User: The target is a thioredoxin family protein from Ignavibacteriota.

Target sequence: MNDIITKGISNGISYEAYRELIDTLLAEGKATGLDQSEKRVADTRLNVARMRRNDKTIGILDEVQETLSSIDRPQTWLIITEGWCGDSSQVIPVINRMAEVNPAISLKHVMRDENDDLMNLFLTNEAKSIPKIIVIDEESKEVIGTWGPRPAELQAKAIARKNDPNPISSHDFAIQTQQWYNADKGVSIQKEFIEVVKDRVESV

Starting nanobody, numbered sequentially: QVQLQESGGGLVQAGGSLRLSCAASGSISNIIAMTWYRQAPGKQREWVATMMQAGIKLYASSVEGRFTLSRDNAKNTVYLQMNSLKPEDTAVYYCNLLDEDGSYWGQGTQVTVSS

Backbone model:
């Protein structure tokens, strides 16, 4: 396995430790990462509220729970994230709920700005987009899939906005993105990510 | 269990320098952050500086430019170089370590800056 990925797994922290880190930094007026602007701190504070809500309300689809329970190969789910990332605040609580279904799954988080070498191995369209989830089979030590930064429907909207000669503002797009997640209720995340992590179909 | 030992405090004249050390020992796992706090008599504990796992350094605005974090990973030790000290920097300085299992505190080291 690539040494950078091994280091990333070793540096990875649990969902509880990730949340405690964010709370600790916010108590001192700080965000995760290099950019300590007021905007980043405010975004992080809003994301704590979002994650708290999602922790209480996200349910796992019956078919997804059954598939997760059937996974018998140990896996690590390594997420590249930052506390200020709005997509992370919606994605990660869902992924955590999924990981809790099966003790064979180890969920770990690393900060993008502290793991630039790892982020460079897992770019999205040549950009350092987060969240990015790397799925590692613990027995073979191989990356068996990746997911991120967003569900496919939402990613298509992001690309369409980028290509629009008269795009809505980044602020308005962020609002629409959060409304999309709230309406989707984690369903698209679950349906897409389960296809990455379920037992691999043998190829001939 | 993790144990923290602060050292390097003392009495210094305004404009002077001190270097604090925080050495971590025991069953140390995945260190998330090591943080310096300070508390002057009759005041609330104040955050000073944080060394993140991969080396990102964060400073309170009151000390930025005067205080510098460094570390020795082989010794699990974080240092706080304090330059251009002011009487307002007088406090007990505490080291905190955050890891997977929770947070741990040292006993503190006194820094006194005389005018």
């Amino acid at each position: 396995m690539n040494d950078i990925i091994t280091k990333g797994i070793s540096n990875g922290i649990s969902y509880e430790a990730y949340r405690e880190l964010i709370d600790t930094l916010l108590a001192e007026g700080k965000a995760t990462g290099l950019d300590q602007s007021e905007k980043r701190v405010a975004d992080t504070r809003l994301n704590v509220a979002r994650m708290r809500r999602n922790d209480k309300t996200i349910g796992i689809l019956d078919e997804v729970q059954e598939t997760l329970s059937s996974i018998d190969r140990p896996q690590t789910w390594l997420i590249i994230t930052e506390g200020w990332c709005g997509d992370s605040s919606q994605v990660i609580p869902v992924i955590n709920r999924m990981a809790e279904v099966n003790p064979a799954i180890s969920l770990k988080h690393v900060m993008r700005d502290e793991n630039d070498d790892l982020m460079n191995l897992f770019l999205t369209n040549e950009a350092k987009s987060i969240p990015k989830i790397i799925v590692i089979d613990e027995e073979s030590k191989e990356v068996i899939g990746t997911w991120g930064p967003r569900p496919a429907e939402l990613q298509a909207k992001a690309i369409a906005r980028k290509n629009d000669p008269n795009p809505i503002s980044s602020h308005d797009f962020a609002i629409q993105t959060q409304q999309w997640y709230n309406a989707d209720k984690g369903v698209s995340i679950q349906k897409e990510f389960i296809e990455v992590v379920k037992d691999r179909v043998e190829s001939v | 269990q993790v144990q923290l030992q602060e050292s390097g405090g003392g009495l210094v004249q305004a404009g002077g320098s001190l270097r604090l050390s925080c050495a971590a020992s025991g069953s140390i796992s995945n260190i998330i952050a090591m943080t310096w706090y300070r508390q002057a008599p009759g005041k609330q504990r104040e955050w000073v500086a944080t060394m993140m796992q991969a080396g990102i350094k964060l400073y309170a605005s009151s000390v930025e430019g005067r205080f510098t974090l460094s570390r020795d990973n082989a010794k699990n030790t974080v240092y706080l170089q304090m330059n251009s000290l002011k009487p307002e920097d007088t406090a007990v300085y505490y080291c905190n370590l955050l890891d997977e299992d929770g947070s741990y505190w040292g006993q503190g080291t006194q820094v006194t800056v005389s005018s």

Expert: Every structure and effect described here is computed by a structure prediction model, not measured.

User: What does E to D at position 100 of the binder do?

Expert: The modelled interaction gets much weaker. E100, in CDR3, rests against target I13 and hydrogen bonds to the backbone and side chain of S14. Aspartate keeps the charge with a shorter reach, but this variant has no reliable placement, so the cause is unclear.

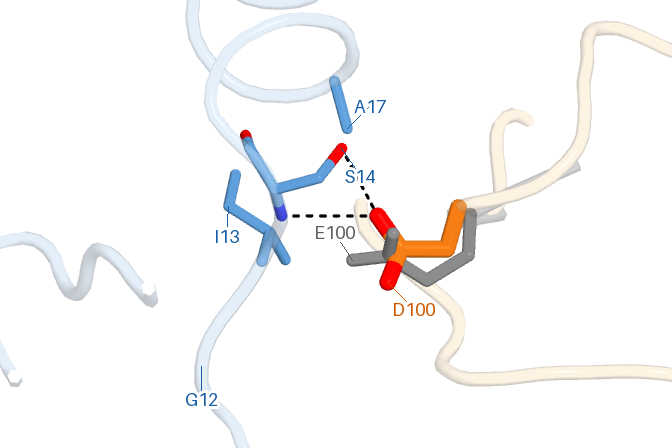
E to D at position 100 near target I13 and S14, with the old side chain gray, the new orange and the target blue. Only one of the repeated predictions is pictured each time, with dashes for its possible hydrogen bonds; a bond that most other predictions lack is treated as absent in the text.

User: What about I to T at position 56, L to F at 58 and E to L at 100?

Expert: That is far inferior by the score, with no dependable pose. In CDR2, I56 lies against target G33, L34, D113 and E114, and L58 against Q36. Leucine cannot make E100's side-chain hydrogen bonds, though any of the mutations could be responsible.

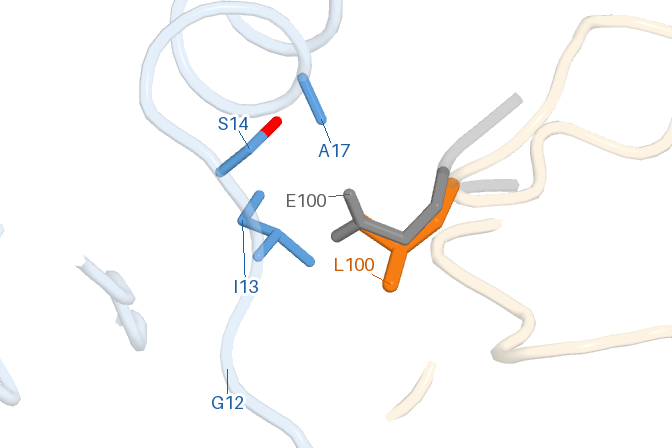
E to L at position 100, overlaid on the earlier pose by target I13 and S14.

User: And I to V at position 32?

Expert: The predicted interaction holds level. Valine, one carbon smaller, keeps this CDR1 position's hydrophobic contacts with target I13 and L21. The starting design remains the best so far.

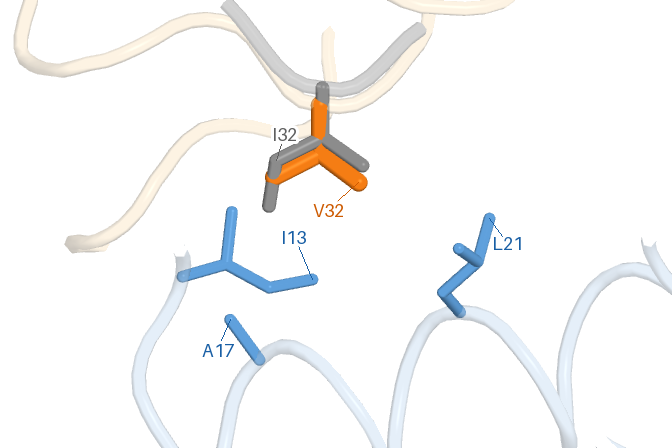
I to V at position 32 beside target I13, A17 and L21.

User: Suppose the step is N to Q at position 30, E to D at 100 and S to K at 103.

Expert: The modelled interaction gets stronger, and all three carry forward. In CDR3, S103 has no lasting contact, whereas K103 forms a salt bridge with target E20. In CDR1, Q30 keeps N30's hydrogen bond to the target's S10 backbone but loses those to N11 and G12. D100 retains the glutamate's contacts, despite faring badly alone. The salt bridge plausibly helps, but this step does not isolate it.

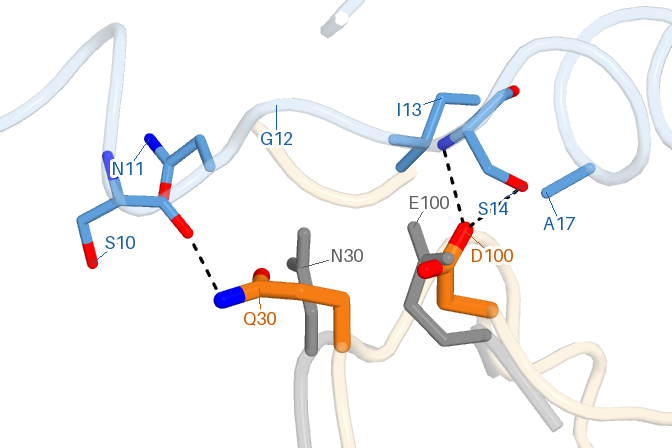
N to Q at position 30 and E to D at 100, along target S10 to S14.

User: What follows from K to D at position 103?

Expert: The design becomes far inferior by the score and has no trustworthy pose. Aspartate puts a negative charge where lysine pairs with target E20, so repulsion probably replaces attraction.

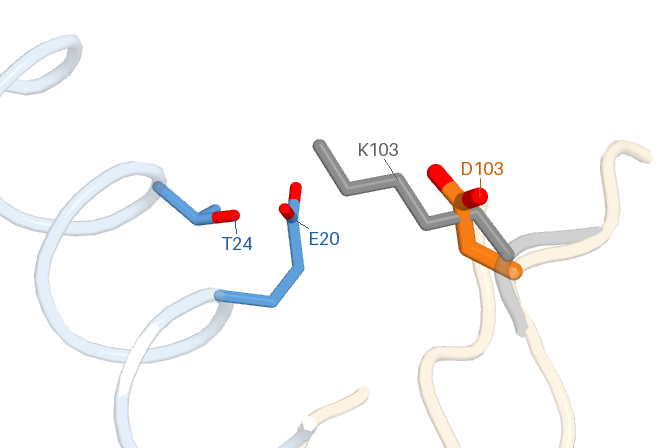
K to D at position 103, overlaid on the earlier pose near target E20 and T24.

User: How does G to R at position 55 fare?

Expert: It is superior by the score and becomes the best design so far. G55, in CDR2, only grazes target E114. R55 hydrogen bonds to the target's D113 backbone, and the backbones of binder R55 and I56 both bond to E114, although binder M52 loses touch with it. Replacing flexible glycine may steady the loop against this acidic patch.

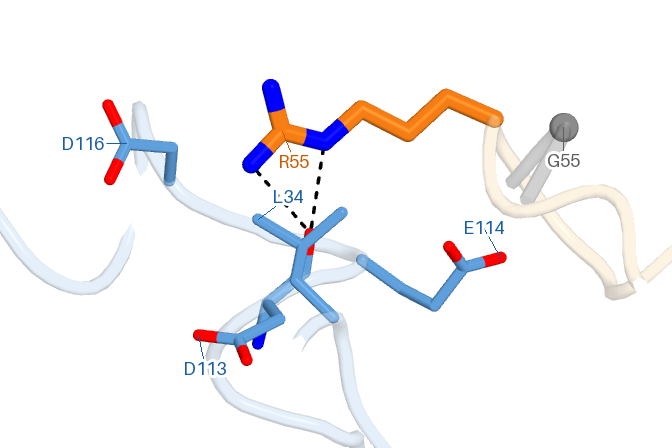
G to R at position 55 near target D113, E114 and D116.

User: Take Q to W at position 30, Q to R at 53 and D to N at 100.

Expert: Predicted binding weakens sharply. W30 touches target S10 and N11 but loses the hydrogen bond to S10. Q53, in CDR2, bonds to target N11 and E114, which R53 only brushes. N100 keeps just the bond to the target's S14 backbone. These losses probably add up.

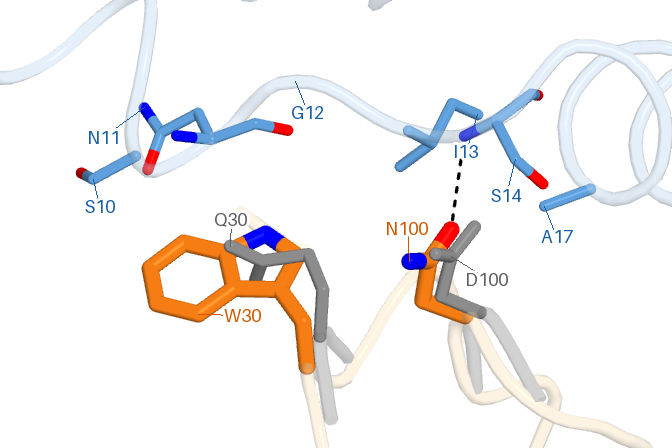
Q to W at position 30 and D to N at 100, beside target S10, N11 and S14.

User: What about L to M at position 58?

Expert: The score is essentially unchanged, so L58 stays. Leucine contacts target K30 and Q36, while methionine contacts L25 and K30, apparently an even trade for a similarly sized hydrophobic side chain.

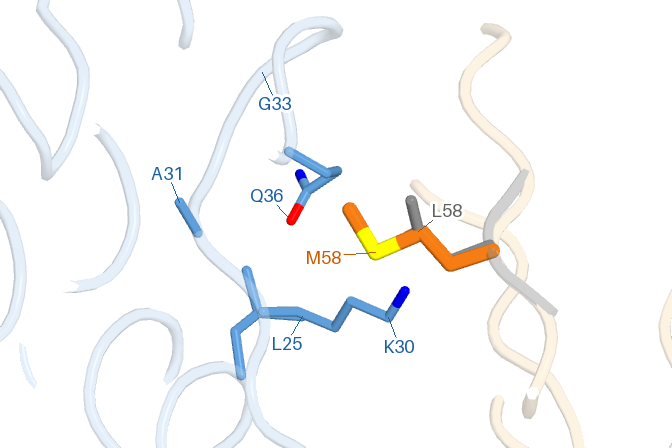
L to M at position 58 among target L25, K30 and Q36.

User: And M to V at position 52, Q to N at 53 and L to S at 98?

Expert: The modelled interaction gets much weaker, and no convincing pose emerges. Binder M52 covers target L21 and L25, and L98, in CDR3, covers E20 and L21. Shrinking both may uncover that hydrophobic patch, though the shorter N53 could also contribute.

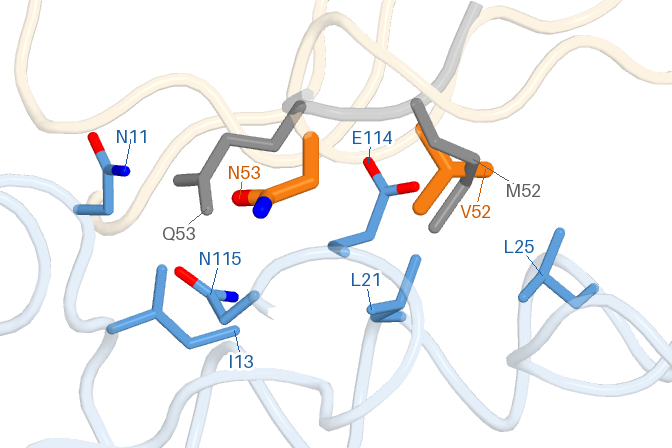
Q to N at position 53 and M to V at 52, overlaid on the earlier pose near target N11, L21 and E114.

User: What does A to L at position 54 do?

Expert: It makes no real difference to the score, and A54 stays. Both residues touch target E114 and hydrogen bond to it through their own backbone, which needs no particular side chain.

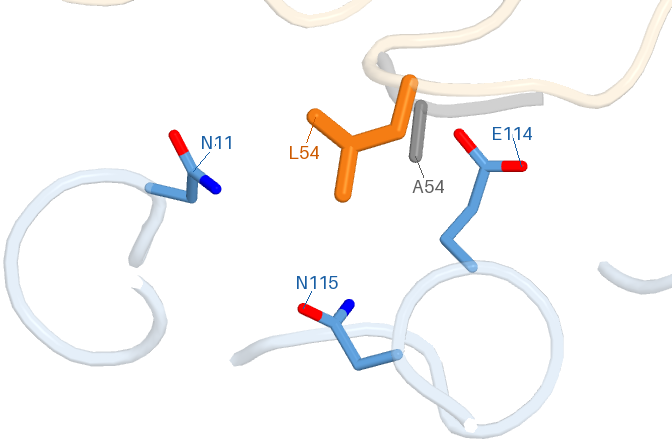
A to L at position 54 near target N11 and E114.

User: Consider Q to R at position 30, A to V at 54 and D to T at 100.

Expert: The result is far inferior by the score. R30 still bonds to target S10 and V54 to E114, but T100 loses both bonds to S14 and scarcely reaches I13. That makes threonine the likeliest cause, although binder L58 also loses target K30.

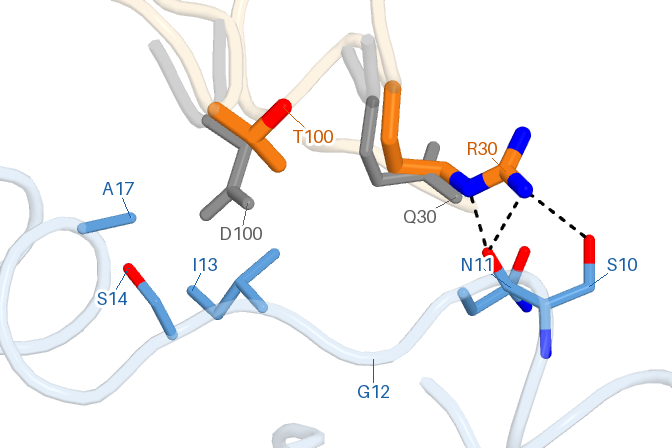
Q to R at position 30 and D to T at 100, near target S10, I13 and S14.

User: How about I to R at position 56?

Expert: The modelled interaction gets far weaker, with no reliable placement. Although target D113 and E114 are acidic, isoleucine also fits against G33 and L34, a spot that may not accommodate a long, charged side chain.

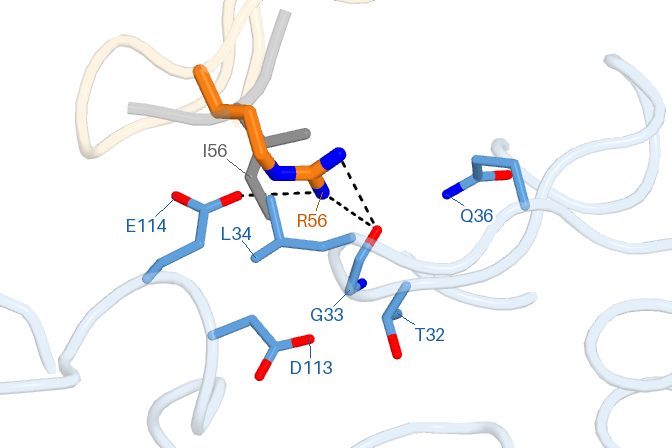
I to R at position 56 near target G33, L34, D113 and E114.

User: And A to F at position 54?

Expert: Predicted binding stays about the same, so alanine remains. F54 keeps the target E114 contacts and adds N11, and binder Y37, W47 and T50 gain hydrogen bonds to target E28. Binder Q53, however, loses its packing on N11 and its bond to E114, perhaps cancelling the gains.

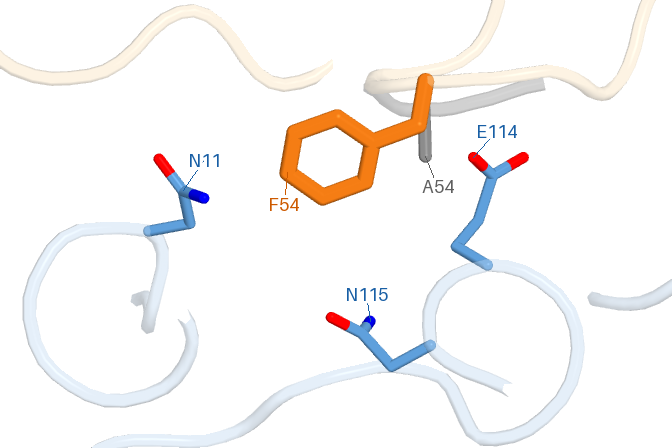
A to F at position 54 beside target N11 and E114.

User: What happens with Q to N at position 53, A to L at 54 and R to G at 55?

Expert: The modelled interaction weakens greatly. N53 loses its bonds to target N11 and E114, G55 loses those to D113 and E114, and binder I56 loses its bond to E114. Since L54 is neutral alone, the other two mutations are the likelier causes.

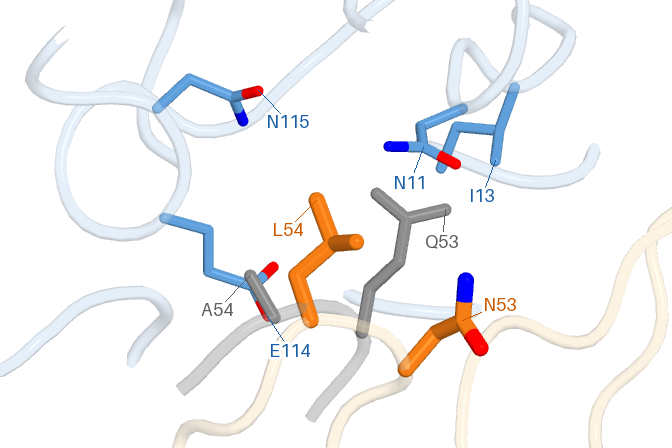
A to L at position 54 and Q to N at 53, near target N11 and E114.

User: What about L to V at position 98?

Expert: By the score it is far inferior, and its pose is uncertain. Valine is still hydrophobic, but it is shorter and branches closer to the backbone, so it may not reach target E20 and L21 as leucine does.

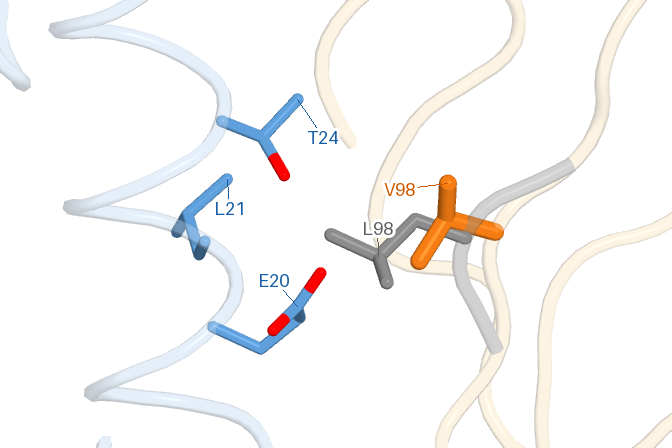
L to V at position 98 facing target E20, L21 and T24.

User: And R to Y at position 55?

Expert: The modelled interaction is about as strong as before, and R55 stays. Tyrosine loses the bond to target D113 but keeps its backbone bond to E114, while binder W47 and T50 gain bonds to target E28. A positive charge therefore seems dispensable here.

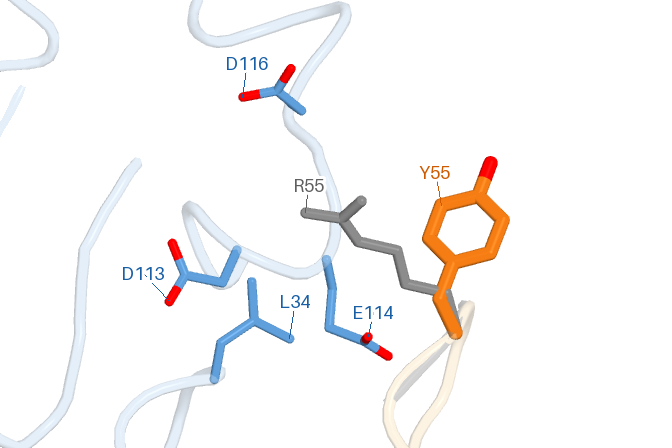
R to Y at position 55 near target D113 and E114.

User: How does I to V at position 32 fare in the current design?

Expert: The modelled interaction gets stronger, and V32 is kept. Isoleucine now touches target I13, A17 and L21, while valine touches only I13 and L21. These contacts do not explain the gain, and the earlier neutral result suggests it depends on the other mutations.

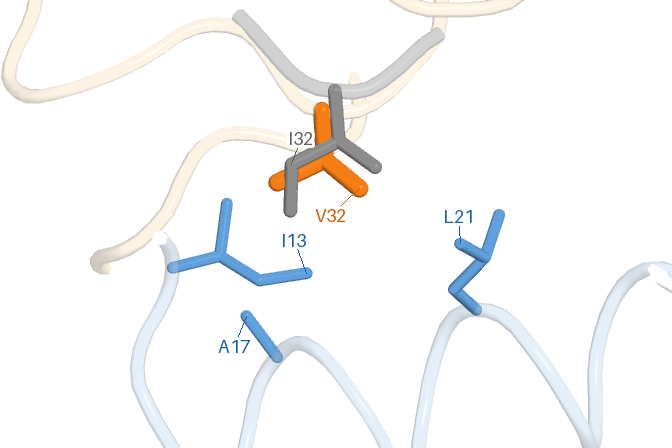
I to V at position 32 against target I13, A17 and L21.

User: What does I to F at position 56 do?

Expert: Predicted binding gets much weaker. F56 keeps isoleucine's contacts with target G33, L34, D113 and E114, including the backbone hydrogen bond, so lost contacts cannot explain it. The bulky ring may simply fit less well.

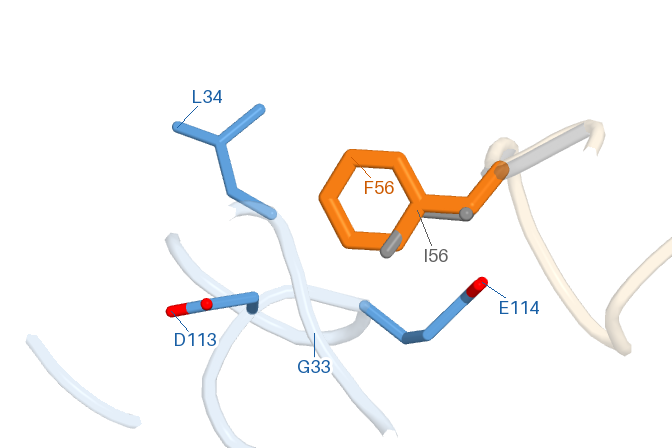
I to F at position 56 among target G33, L34, D113 and E114.

User: Which design is best overall?

Expert: The one carrying Q30, V32, R55, D100 and K103. It is far superior to the start by the score, and its interface is predicted with confidence.

Its sequence: QVQLQESGGGLVQAGGSLRLSCAASGSISQIVAMTWYRQAPGKQREWVATMMQARIKLYASSVEGRFTLSRDNAKNTVYLQMNSLKPEDTAVYYCNLLDDDGKYWGQGTQVTVSS

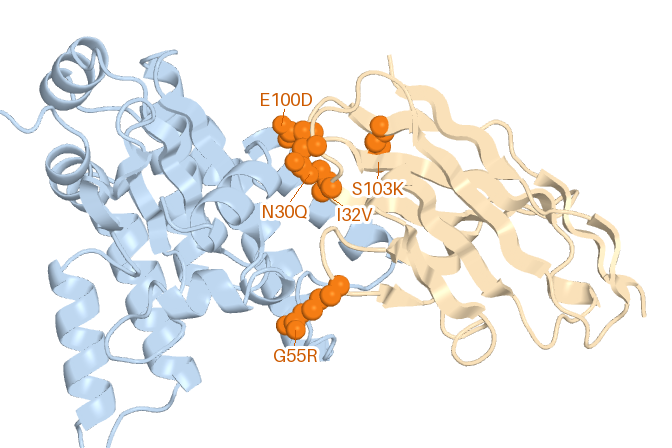
The whole final complex, with the target pale blue, the binder pale orange and the mutated side chains as orange spheres.

User: What does this target want from a binder?

Expert: The predictions favor hydrophobic side chains of the right size over the target's I13, L21 and L25, supplied by binder V32, M52 and L98, with I56 against target G33 and L34. Around these, they favor lysine at binder position 103 for target E20, an acidic residue at 100 for target S14, and glutamines at 30 and 53 for the backbone of target S10 and N11, though the glutamines are never varied alone. The binder's backbone from 54 to 56 hydrogen bonds to target E114, with arginine or tyrosine suiting 55. Position 54 tolerates larger hydrophobic residues, and 58 accepts methionine.

The predictions argue against aspartate at 103, a shorter side chain at 98, arginine or phenylalanine at 56 and, less certainly, uncharged residues at 100. Context matters too, since D100 and V32 each fare differently depending on the mutations around them.